# Design review: a minibinder against Bacillus RidA

The surface that the binder covered on its target, the Bacillus enamine deaminase RidA, comprised a loop near the N-terminus, a helix rich in charged side chains, and the loops flanking that helix. The binder, a 94-residue minibinder, met it mainly with β-strands. All structures and outcomes here were computed from predicted complexes, and none was measured.

Target sequence: MQKKFINPENMPATFGYSHIVEVNNAKRTIYISGQVAINTDGHIVGIGDLATQTRQVFENIKIALKTSELNFNDVVKLTFFLTDISQMAIVRDIRDQYINTNNPPASSALEVNKLIHDELLIEIEAIAVAN

Starting binder sequence: QDLSGYTLRVNYNKDGEVQYIQIYRDGELVAEARIESRKLDEDGRLVLRANFLIYTDKKDKSKYKITRFEATLPADATNDEIIRVILERAAELQ

The two are predicted to dock like this:
Amino acid sequence: MQKKFINPENMPATFGYSHIVEVNNAKRTIYISGQVAINTDGHIVGIGDLATQTRQVFENIKIALKTSELNFNDVVKLTFFLTDISQMAIVRDIRDQYINTNNPPASSALEVNKLIHDELLIEIEAIAVAN
Amino acid sequence: QDLSGYTLRVNYNKDGEVQYIQIYRDGELVAEARIESRKLDEDGRLVLRANFLIYTDKKDKSKYKITRFEATLPADATNDEIIRVILERAAELQ
Repeated sequence: MQKKFINPENMPATFGYSHIVEVNNAKRTIYISGQVAINTDGHIVGIGDLATQTRQVFENIKIALKTSELNFNDVVKLTFFLTDISQMAIVRDIRDQYINTNNPPASSALEVNKLIHDELLIEIEAIAVAN
Repeated sequence: QDLSGYTLRVNYNKDGEVQYIQIYRDGELVAEARIESRKLDEDGRLVLRANFLIYTDKKDKSKYKITRFEATLPADATNDEIIRVILERAAELQ
């Protein structure tokens, strides 16, 4: 399996993501459902606190990756859904504590009116690949 | 580190190399710099490419501009030398 992380010079500048992640000859592709700030007991954590919610979301993704014997180096795409995109700098700071910052995933970030519960501030879905 | 009225938060990759810098003035996040690539040119010099995200609104961090930066340094440039070059460029953009 080969992974290439590409930011062409003739595309706009990026910030903490790759324009393109090209994957050749992967044996497994893992789709991780959007994760929200709900712990294993089923409780929303970090109400009103985007940083706490973002950490919980990344911890949930970490558990999902580990179940397939993967880690954040195997993540090729992240999609961020926020209720307030003006707060994205908080999310980037926490994201960089989890991802491989040398070879960051492809990413989308969107503002949405509302997530599945009113108290949720962020949802992140992920795609990973492996041999 | 406070340089010319700025404070920094620096993120390092797994190899101990500077990768990402948040730049604060008076406690406010005003810019961020991310090193996009480190390559040696044909003369063996280090060519750095970085992207600067410069916030244009104090409260709304979705309002920013991104500019590109390139610098050539000796192949053995230290983290401190790289940080200083990035800060000098950031000061020019303000």

At the outset, the binder's third, fourth and fifth strands lay against the target loop running from Glu9 to Gly16. Binder Arg9, Glu32 and Arg34 formed salt bridges to the target helix at Asp93, Arg92 and Asp96, respectively. Each step began from the parent sequence, meaning the best design up to that point.

## 1. E36P

Binder Glu36, in the third strand, only grazed target Thr14. Scoring E36P suggested much poorer binding to the target, and the parent sequence was kept. The variant had no reliable pose. Proline lacks a backbone amide hydrogen and may have distorted the strand, though losing the glutamate could itself have mattered.

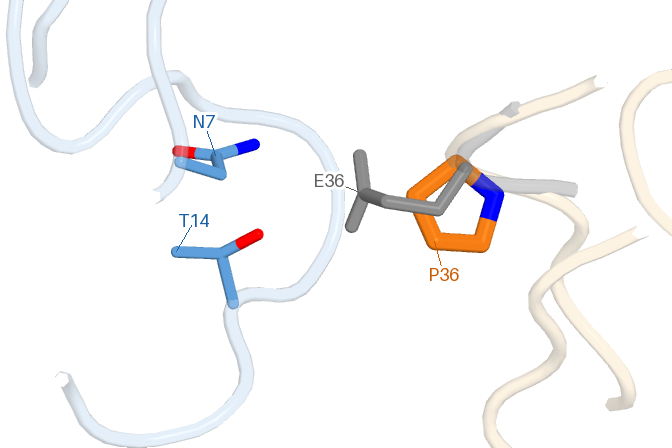
E36P overlaid on the parent pose, with the old side chain gray, the new one orange, and target Asn7 and Thr14 blue. Dashes in these pictures mark polar contacts in a single prediction; the description keeps to bonds found in a majority of the models.

## 2. E36F+L53K+Y64Q

Binder Leu53, in the fourth strand, rested against target Phe15, while binder Glu36 and Tyr64 brushed target Thr14 and Arg92, respectively. The prediction classed E36F+L53K+Y64Q as strongly affinity-reducing, and it was dropped. No dependable complex emerged. Placing a charged lysine against a phenyl ring was a plausible cause, but the three effects could not be separated.

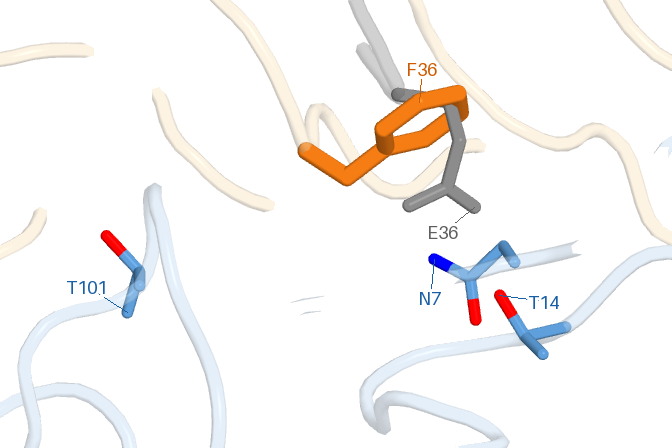
E36F with target Asn7, Thr14 and Thr101.

## 3. L8A

Binder Leu8, in the first strand, had no lasting contact with the target. The model suggested that L8A might render the binder far more potent at binding than the parent sequence, and the variant became the new parent.

Ala8 made no lasting contact either, but other positions gained some. Binder Asn11 hydrogen-bonded to target Asp93, binder Gln22 hydrogen-bonded to the backbone of target Ala89, and binder Glu32 settled against that same alanine. The effect therefore seemed indirect: the smaller side chain may have let the sheet sit better against the target helix.

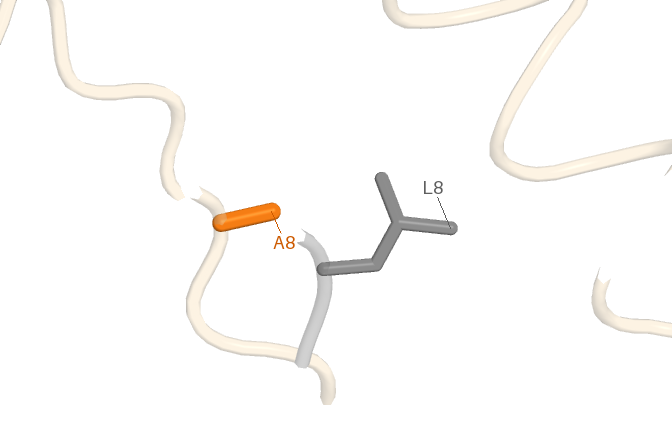
L8A, with no target residue near enough to be drawn.

## 4. A33L+N51Y+Y55L

Binder Asn51, in the fourth strand, hydrogen-bonded to the backbone of target Thr14. Binder Ala33 only skimmed target Phe15, and binder Tyr55 was at the fringe of target Ala89 and Arg92. The A33L+N51Y+Y55L form was predicted to grip the target far less tightly and was set aside. Its placement was uncertain. A bulky tyrosine may have crowded the loop where asparagine had bonded, although either companion substitution could have contributed.

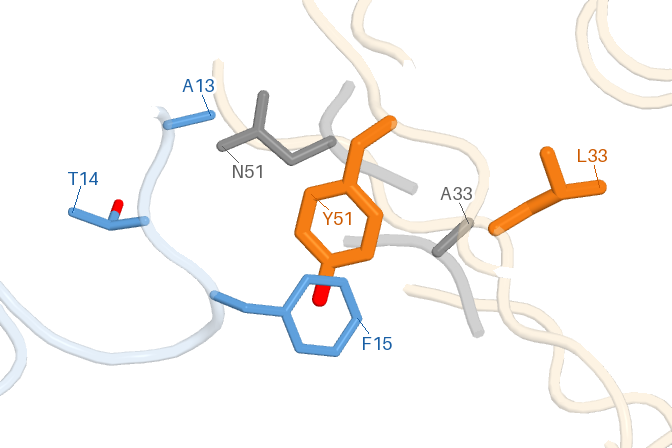
N51Y and A33L overlaid on the parent pose, with target Ala13, Thr14 and Phe15.

## 5. L53E

This step changed only binder Leu53, which lay against target Phe15. By prediction, L53E strongly disfavored complex formation, so the parent sequence stood. The model found no convincing pose. A carboxylate is costly to withdraw from water, and the nonpolar ring probably offered little in return.

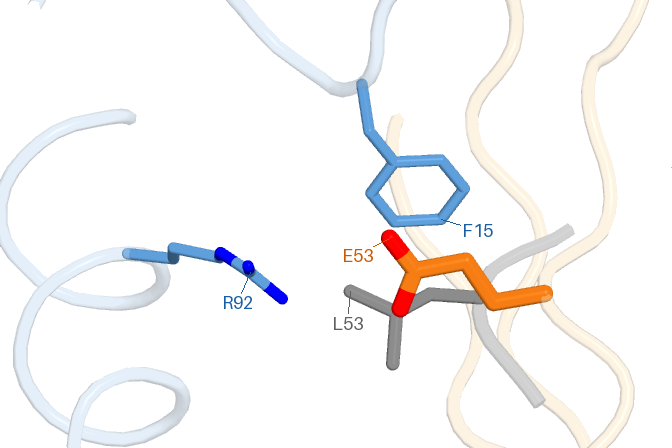
L53E with target Phe15 and Arg92.

## 6. R34F+E42A+N51S

Binder Arg34, in the third strand, touched target Phe15 and Gly16 and paired with target Asp96, but also sat near the like charge of target Arg95. Binder Asn51 bonded to the backbone of target Thr14, and Glu42, in a binder loop, had no regular partner. When R34F+E42A+N51S was evaluated, it came out as a looser predicted binder than the parent sequence and was not retained.

Binder Phe34 lay against target Phe15, Gly16 and Thr101. Binder Ser51 kept the backbone bond and touched target Phe15, and binder Gln19 gained a hydrogen bond to target Thr101. These contacts did not readily explain the decline, and no single substitution could be blamed.

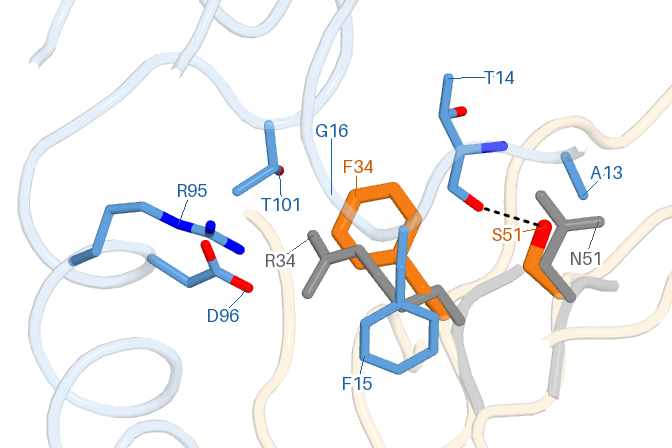
R34F and N51S with target residues including Thr14, Phe15, Gly16, Arg95, Asp96 and Thr101.

## 7. R9E+E32K+E36K

Three binder charges were reversed. Arg9 had paired with target Asp93, Glu32 had paired with target Arg92 while touching target Phe15 and Ala89, and Glu36 had grazed target Thr14. Scoring R9E+E32K+E36K suggested poorer binding, and the parent sequence remained.

Binder Glu9 and Lys36 found no stable partners, while Lys32 stayed on target Phe15 and bridged to target Asp93. Contacts shifted elsewhere too: binder Asn11 lost its bond to target Asp93, and binder Tyr64 met target Arg92. The new pairing probably did not make up for disturbing the original charge match with the helix.

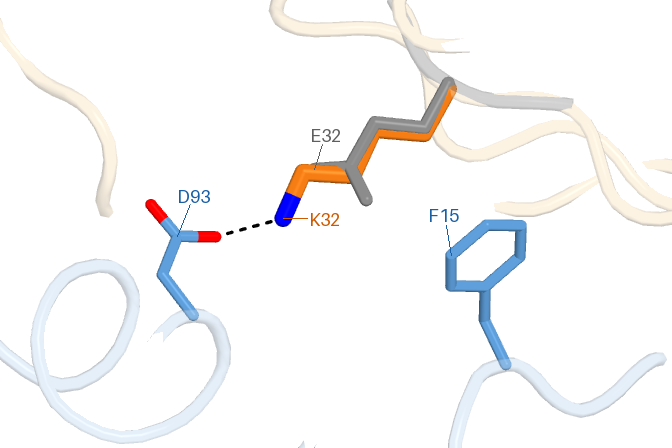
E32K with target Phe15 and Asp93, the parent binder overlaid on the variant's pose.

## 8. R9K+R34I+I54V

Binder Arg9 leaned on target Asp93 and formed a salt bridge with it. Binder Arg34 lay by target Phe15, Gly16, Arg95 and Asp96, and binder Ile54 had no persistent target contact. R9K+R34I+I54V was classed as affinity-enhancing in the prediction and became the parent sequence.

Binder Lys9 preserved the salt bridge, Ile34 rested on target Phe15, and Val54 stayed out of the interface. Removing the repulsion from target Arg95 may have outweighed losing the bridge to target Asp96, although that substitution was not tested alone.

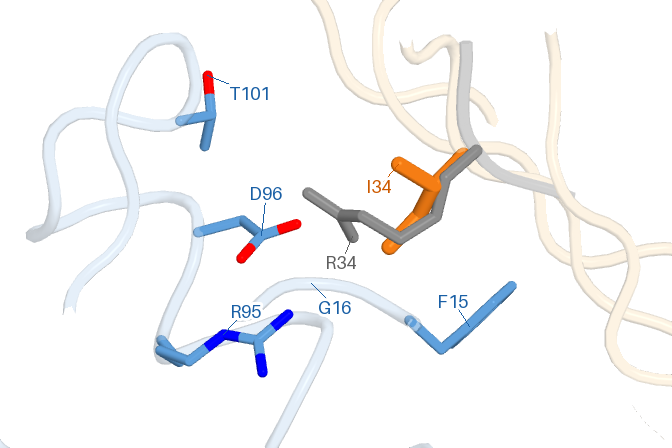
R34I with target Phe15, Gly16, Arg95, Asp96 and Thr101.

## 9. E36K

In the new parent, binder Glu36 made only glancing contact with target Asn7 and Thr14. The calculation indicated that E36K might render the binder far less potent at binding, and it was discarded. No trustworthy pose was obtained. Such light contacts did not explain so large an effect, though the position appeared to prefer glutamate's charge or its ability to accept hydrogen bonds.

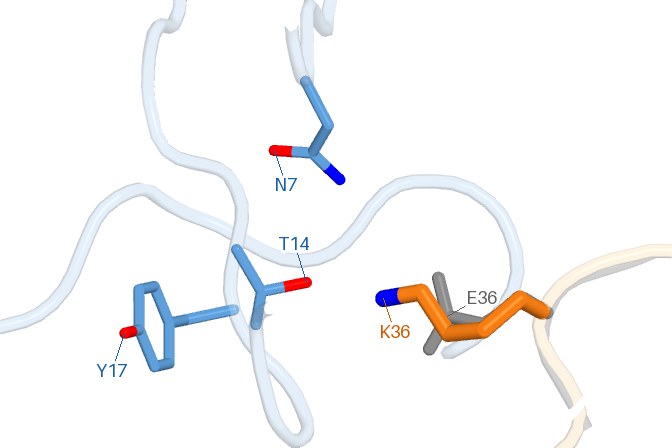
E36K overlaid on the parent pose, with target Asn7, Thr14 and Tyr17.

## 10. Q19R+E36K+D80E

Binder Gln19, in the second strand, sat against target Thr101, and binder Glu36 brushed target Asn7 and Thr14. Asp80, in the binder's helix, had no consistent target contact. The Q19R+E36K+D80E form was expected to grip far less tightly, leaving the parent sequence in place.

Binder Lys36 hydrogen-bonded to target Thr14, Arg19 scarcely reached target Thr101 and Asn102, and Glu80 remained unengaged. Since E36K alone had been very damaging, it was the likeliest cause despite its new hydrogen bond.

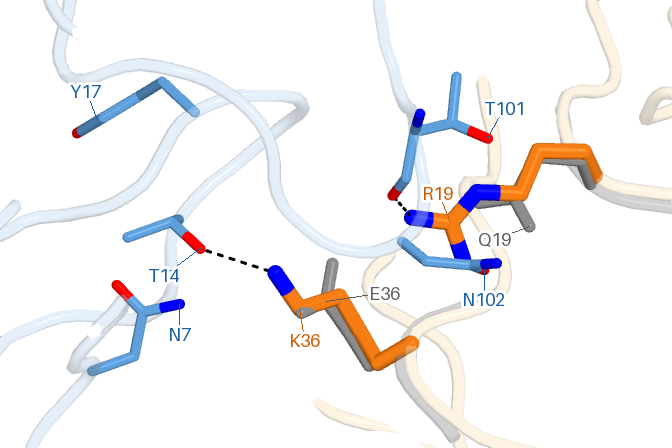
Q19R and E36K with target Asn7, Thr14, Tyr17, Thr101 and Asn102.

## 11. L53Y

Binder Leu53, still against target Phe15, was exchanged for an aromatic residue. In the model, L53Y heavily disfavored complex formation, and it was not carried forward. The variant could not be placed with confidence. Aromatic rings often pair well, but this site may have lacked room for a larger, flatter side chain.

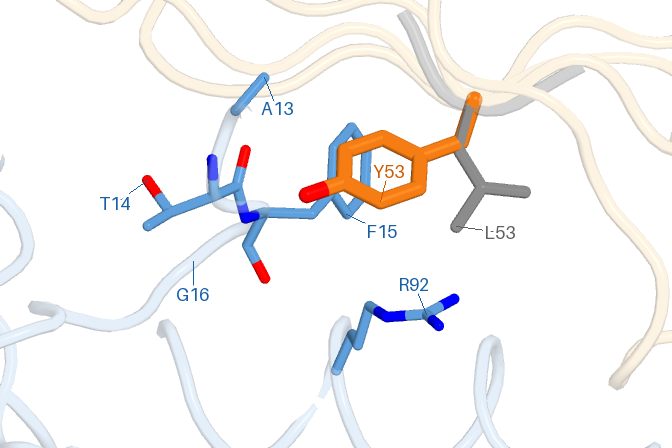
L53Y overlaid on the parent pose, with target Ala13, Thr14, Phe15, Gly16 and Arg92.

## 12. A33T+L40I+S62T

In the binder's third strand, Ala33 skimmed target Phe15 and Leu40 had no lasting contact. Ser62, in a binder loop, touched target Ser86. On evaluation, A33T+L40I+S62T was predicted to bind about as tightly as the parent sequence, which was kept.

All three positions behaved as before, and binder Asn11 gained a hydrogen bond to the backbone of target Asp93. These modest substitutions probably left the fit much as it was.

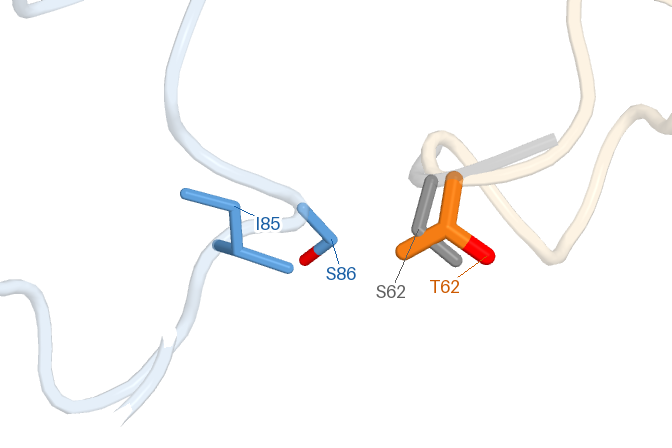
S62T with target Ile85 and Ser86.

## 13. Q22W

Binder Gln22, in the second strand, hydrogen-bonded to the backbone of target Ala89. Scoring Q22W suggested poorer binding, so the parent sequence stayed.

Binder Trp22 gave up that bond and lay against target Asp93, while binder Tyr20 shifted from target Asp93 to Asp96. The large indole may have displaced its neighbor without fitting the helix well enough to repay the lost bond.

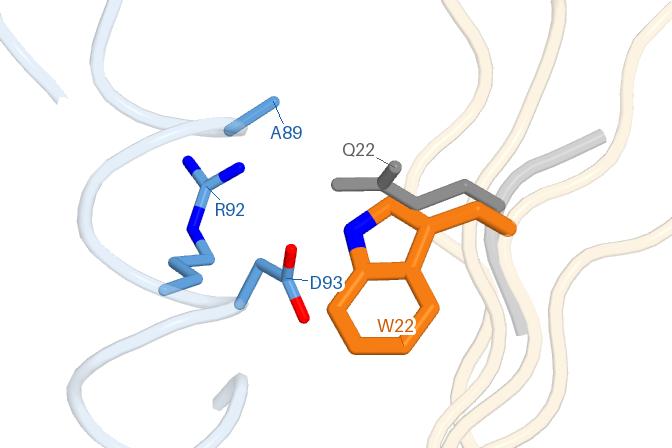
Q22W with target Ala89, Arg92 and Asp93.

## 14. E32D+L53A+K61S

Three binder side chains were shortened. Glu32 had bridged to target Arg92 and touched target Phe15 and Ala89, Leu53 had rested on target Phe15, and the loop residue Lys61 had met target Ser86. The computed classification of E32D+L53A+K61S was strongly affinity-reducing, and it was dropped.

No reliable complex resulted. Alanine may have left a gap beside target Phe15, and aspartate may have fallen short of target Arg92, but neither effect was isolated.

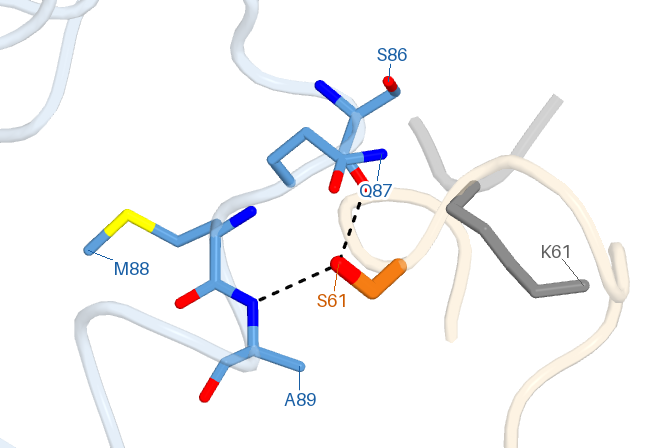
K61S with target Ser86, Gln87, Met88 and Ala89.

## 15. L53F

Binder Leu53, the neighbor of target Phe15, was replaced with phenylalanine. The prediction was that L53F might leave the binder far less potent at binding, and the parent sequence was retained. The pose was again uncertain. Because phenylalanine lacks tyrosine's hydroxyl yet also fared badly, ring size or shape was the more likely problem for both.

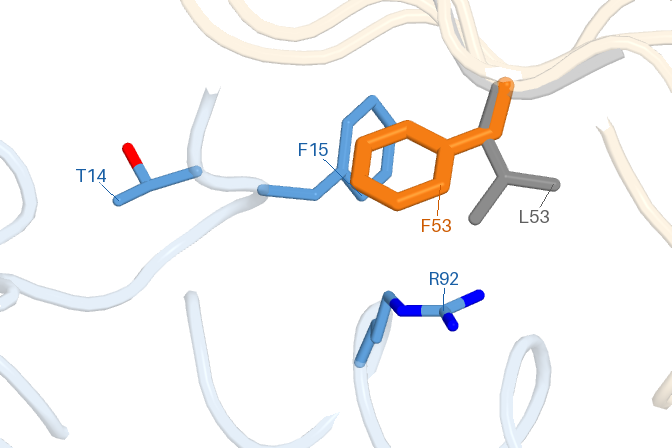
L53F overlaid on the parent pose, with target Thr14, Phe15 and Arg92.

## 16. K14Q+Q22F+I34Y

Lys14, in a binder loop, had no regular target partner. Binder Gln22 bonded to the backbone of target Ala89, and binder Ile34 rested on target Phe15. The K14Q+Q22F+I34Y form was predicted to grip the target more tightly and was adopted.

Binder Gln14 hydrogen-bonded to target Asn73 and, through its own backbone, to target Asn102, which binder Asn13 and Asp15 now also engaged. Binder Phe22 lay across target Ala89, Arg92 and Asp93, and binder Tyr34 covered target Thr14, Phe15 and Gly16. Binder Asn11 reached target Asp96, while binder Tyr20 left target Arg92 and Asp93, and binder Glu32 left target Phe15. Phenylalanine may have suited the helix better than tryptophan had, but any of the three substitutions could have driven the gain.

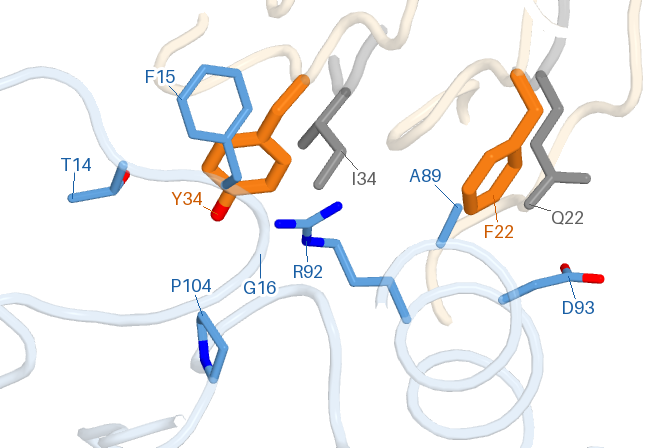
I34Y and Q22F with target Thr14, Phe15, Gly16, Ala89, Arg92, Asp93 and Pro104.

## The resulting design

The best design came from step 16 and differed from the start by L8A+R9K+K14Q+Q22F+R34Y+I54V. Its predicted binding was far better than that of the starting binder, and its interface was modelled with confidence.

Final binder sequence: QDLSGYTAKVNYNQDGEVQYIFIYRDGELVAEAYIESRKLDEDGRLVLRANFLVYTDKKDKSKYKITRFEATLPADATNDEIIRVILERAAELQ

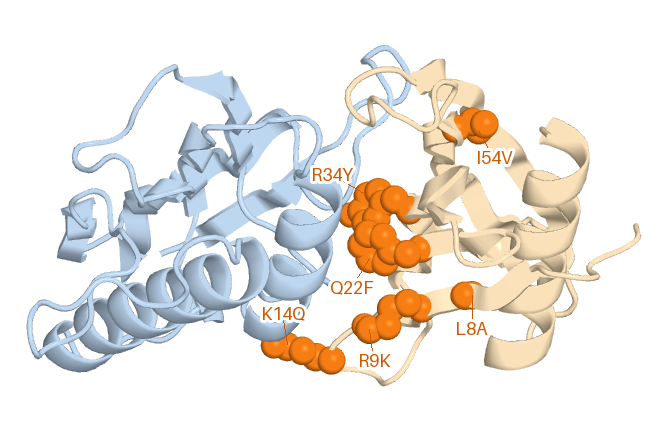
The whole final complex, with the target pale blue, the binder pale orange and the side chains that differ from the start as orange spheres.

## What the predictions favored

The predictions favored a close fit around target Phe15, provided by binder Tyr20, Tyr34, Asn51, Leu53 and Ile66. Binder position 53 called for leucine, as every charged, aromatic or smaller replacement tried, alone or in combination, brought a large predicted loss. Uncharged isoleucine and tyrosine at binder position 34 both featured in improved designs, although the combination containing phenylalanine did worse.

Polar side chains held the rest of that target loop. Binder Glu36 and Asn51 hydrogen-bonded to target Thr14, binder Arg49 paired with target Glu9, and binder Arg68 bonded to the loop's backbone, though neither arginine was varied.

Along the target helix, the favored pattern was a positive residue at binder position 9 and asparagine at 11 for target Asp93, glutamate at binder position 32 for target Arg92, and phenylalanine at binder position 22 lying across both. A polar binder loop at positions 13 to 15 engaged target Asn102 and Asn73. Alanine at binder position 8, outside the interface, gave the only gain traceable to a single substitution.

The predictions argued against replacing binder Leu53 or Glu36, even where the latter's contacts looked slight, against tryptophan at binder position 22, and against reversing the binder's charges at positions 9, 32 and 36 together.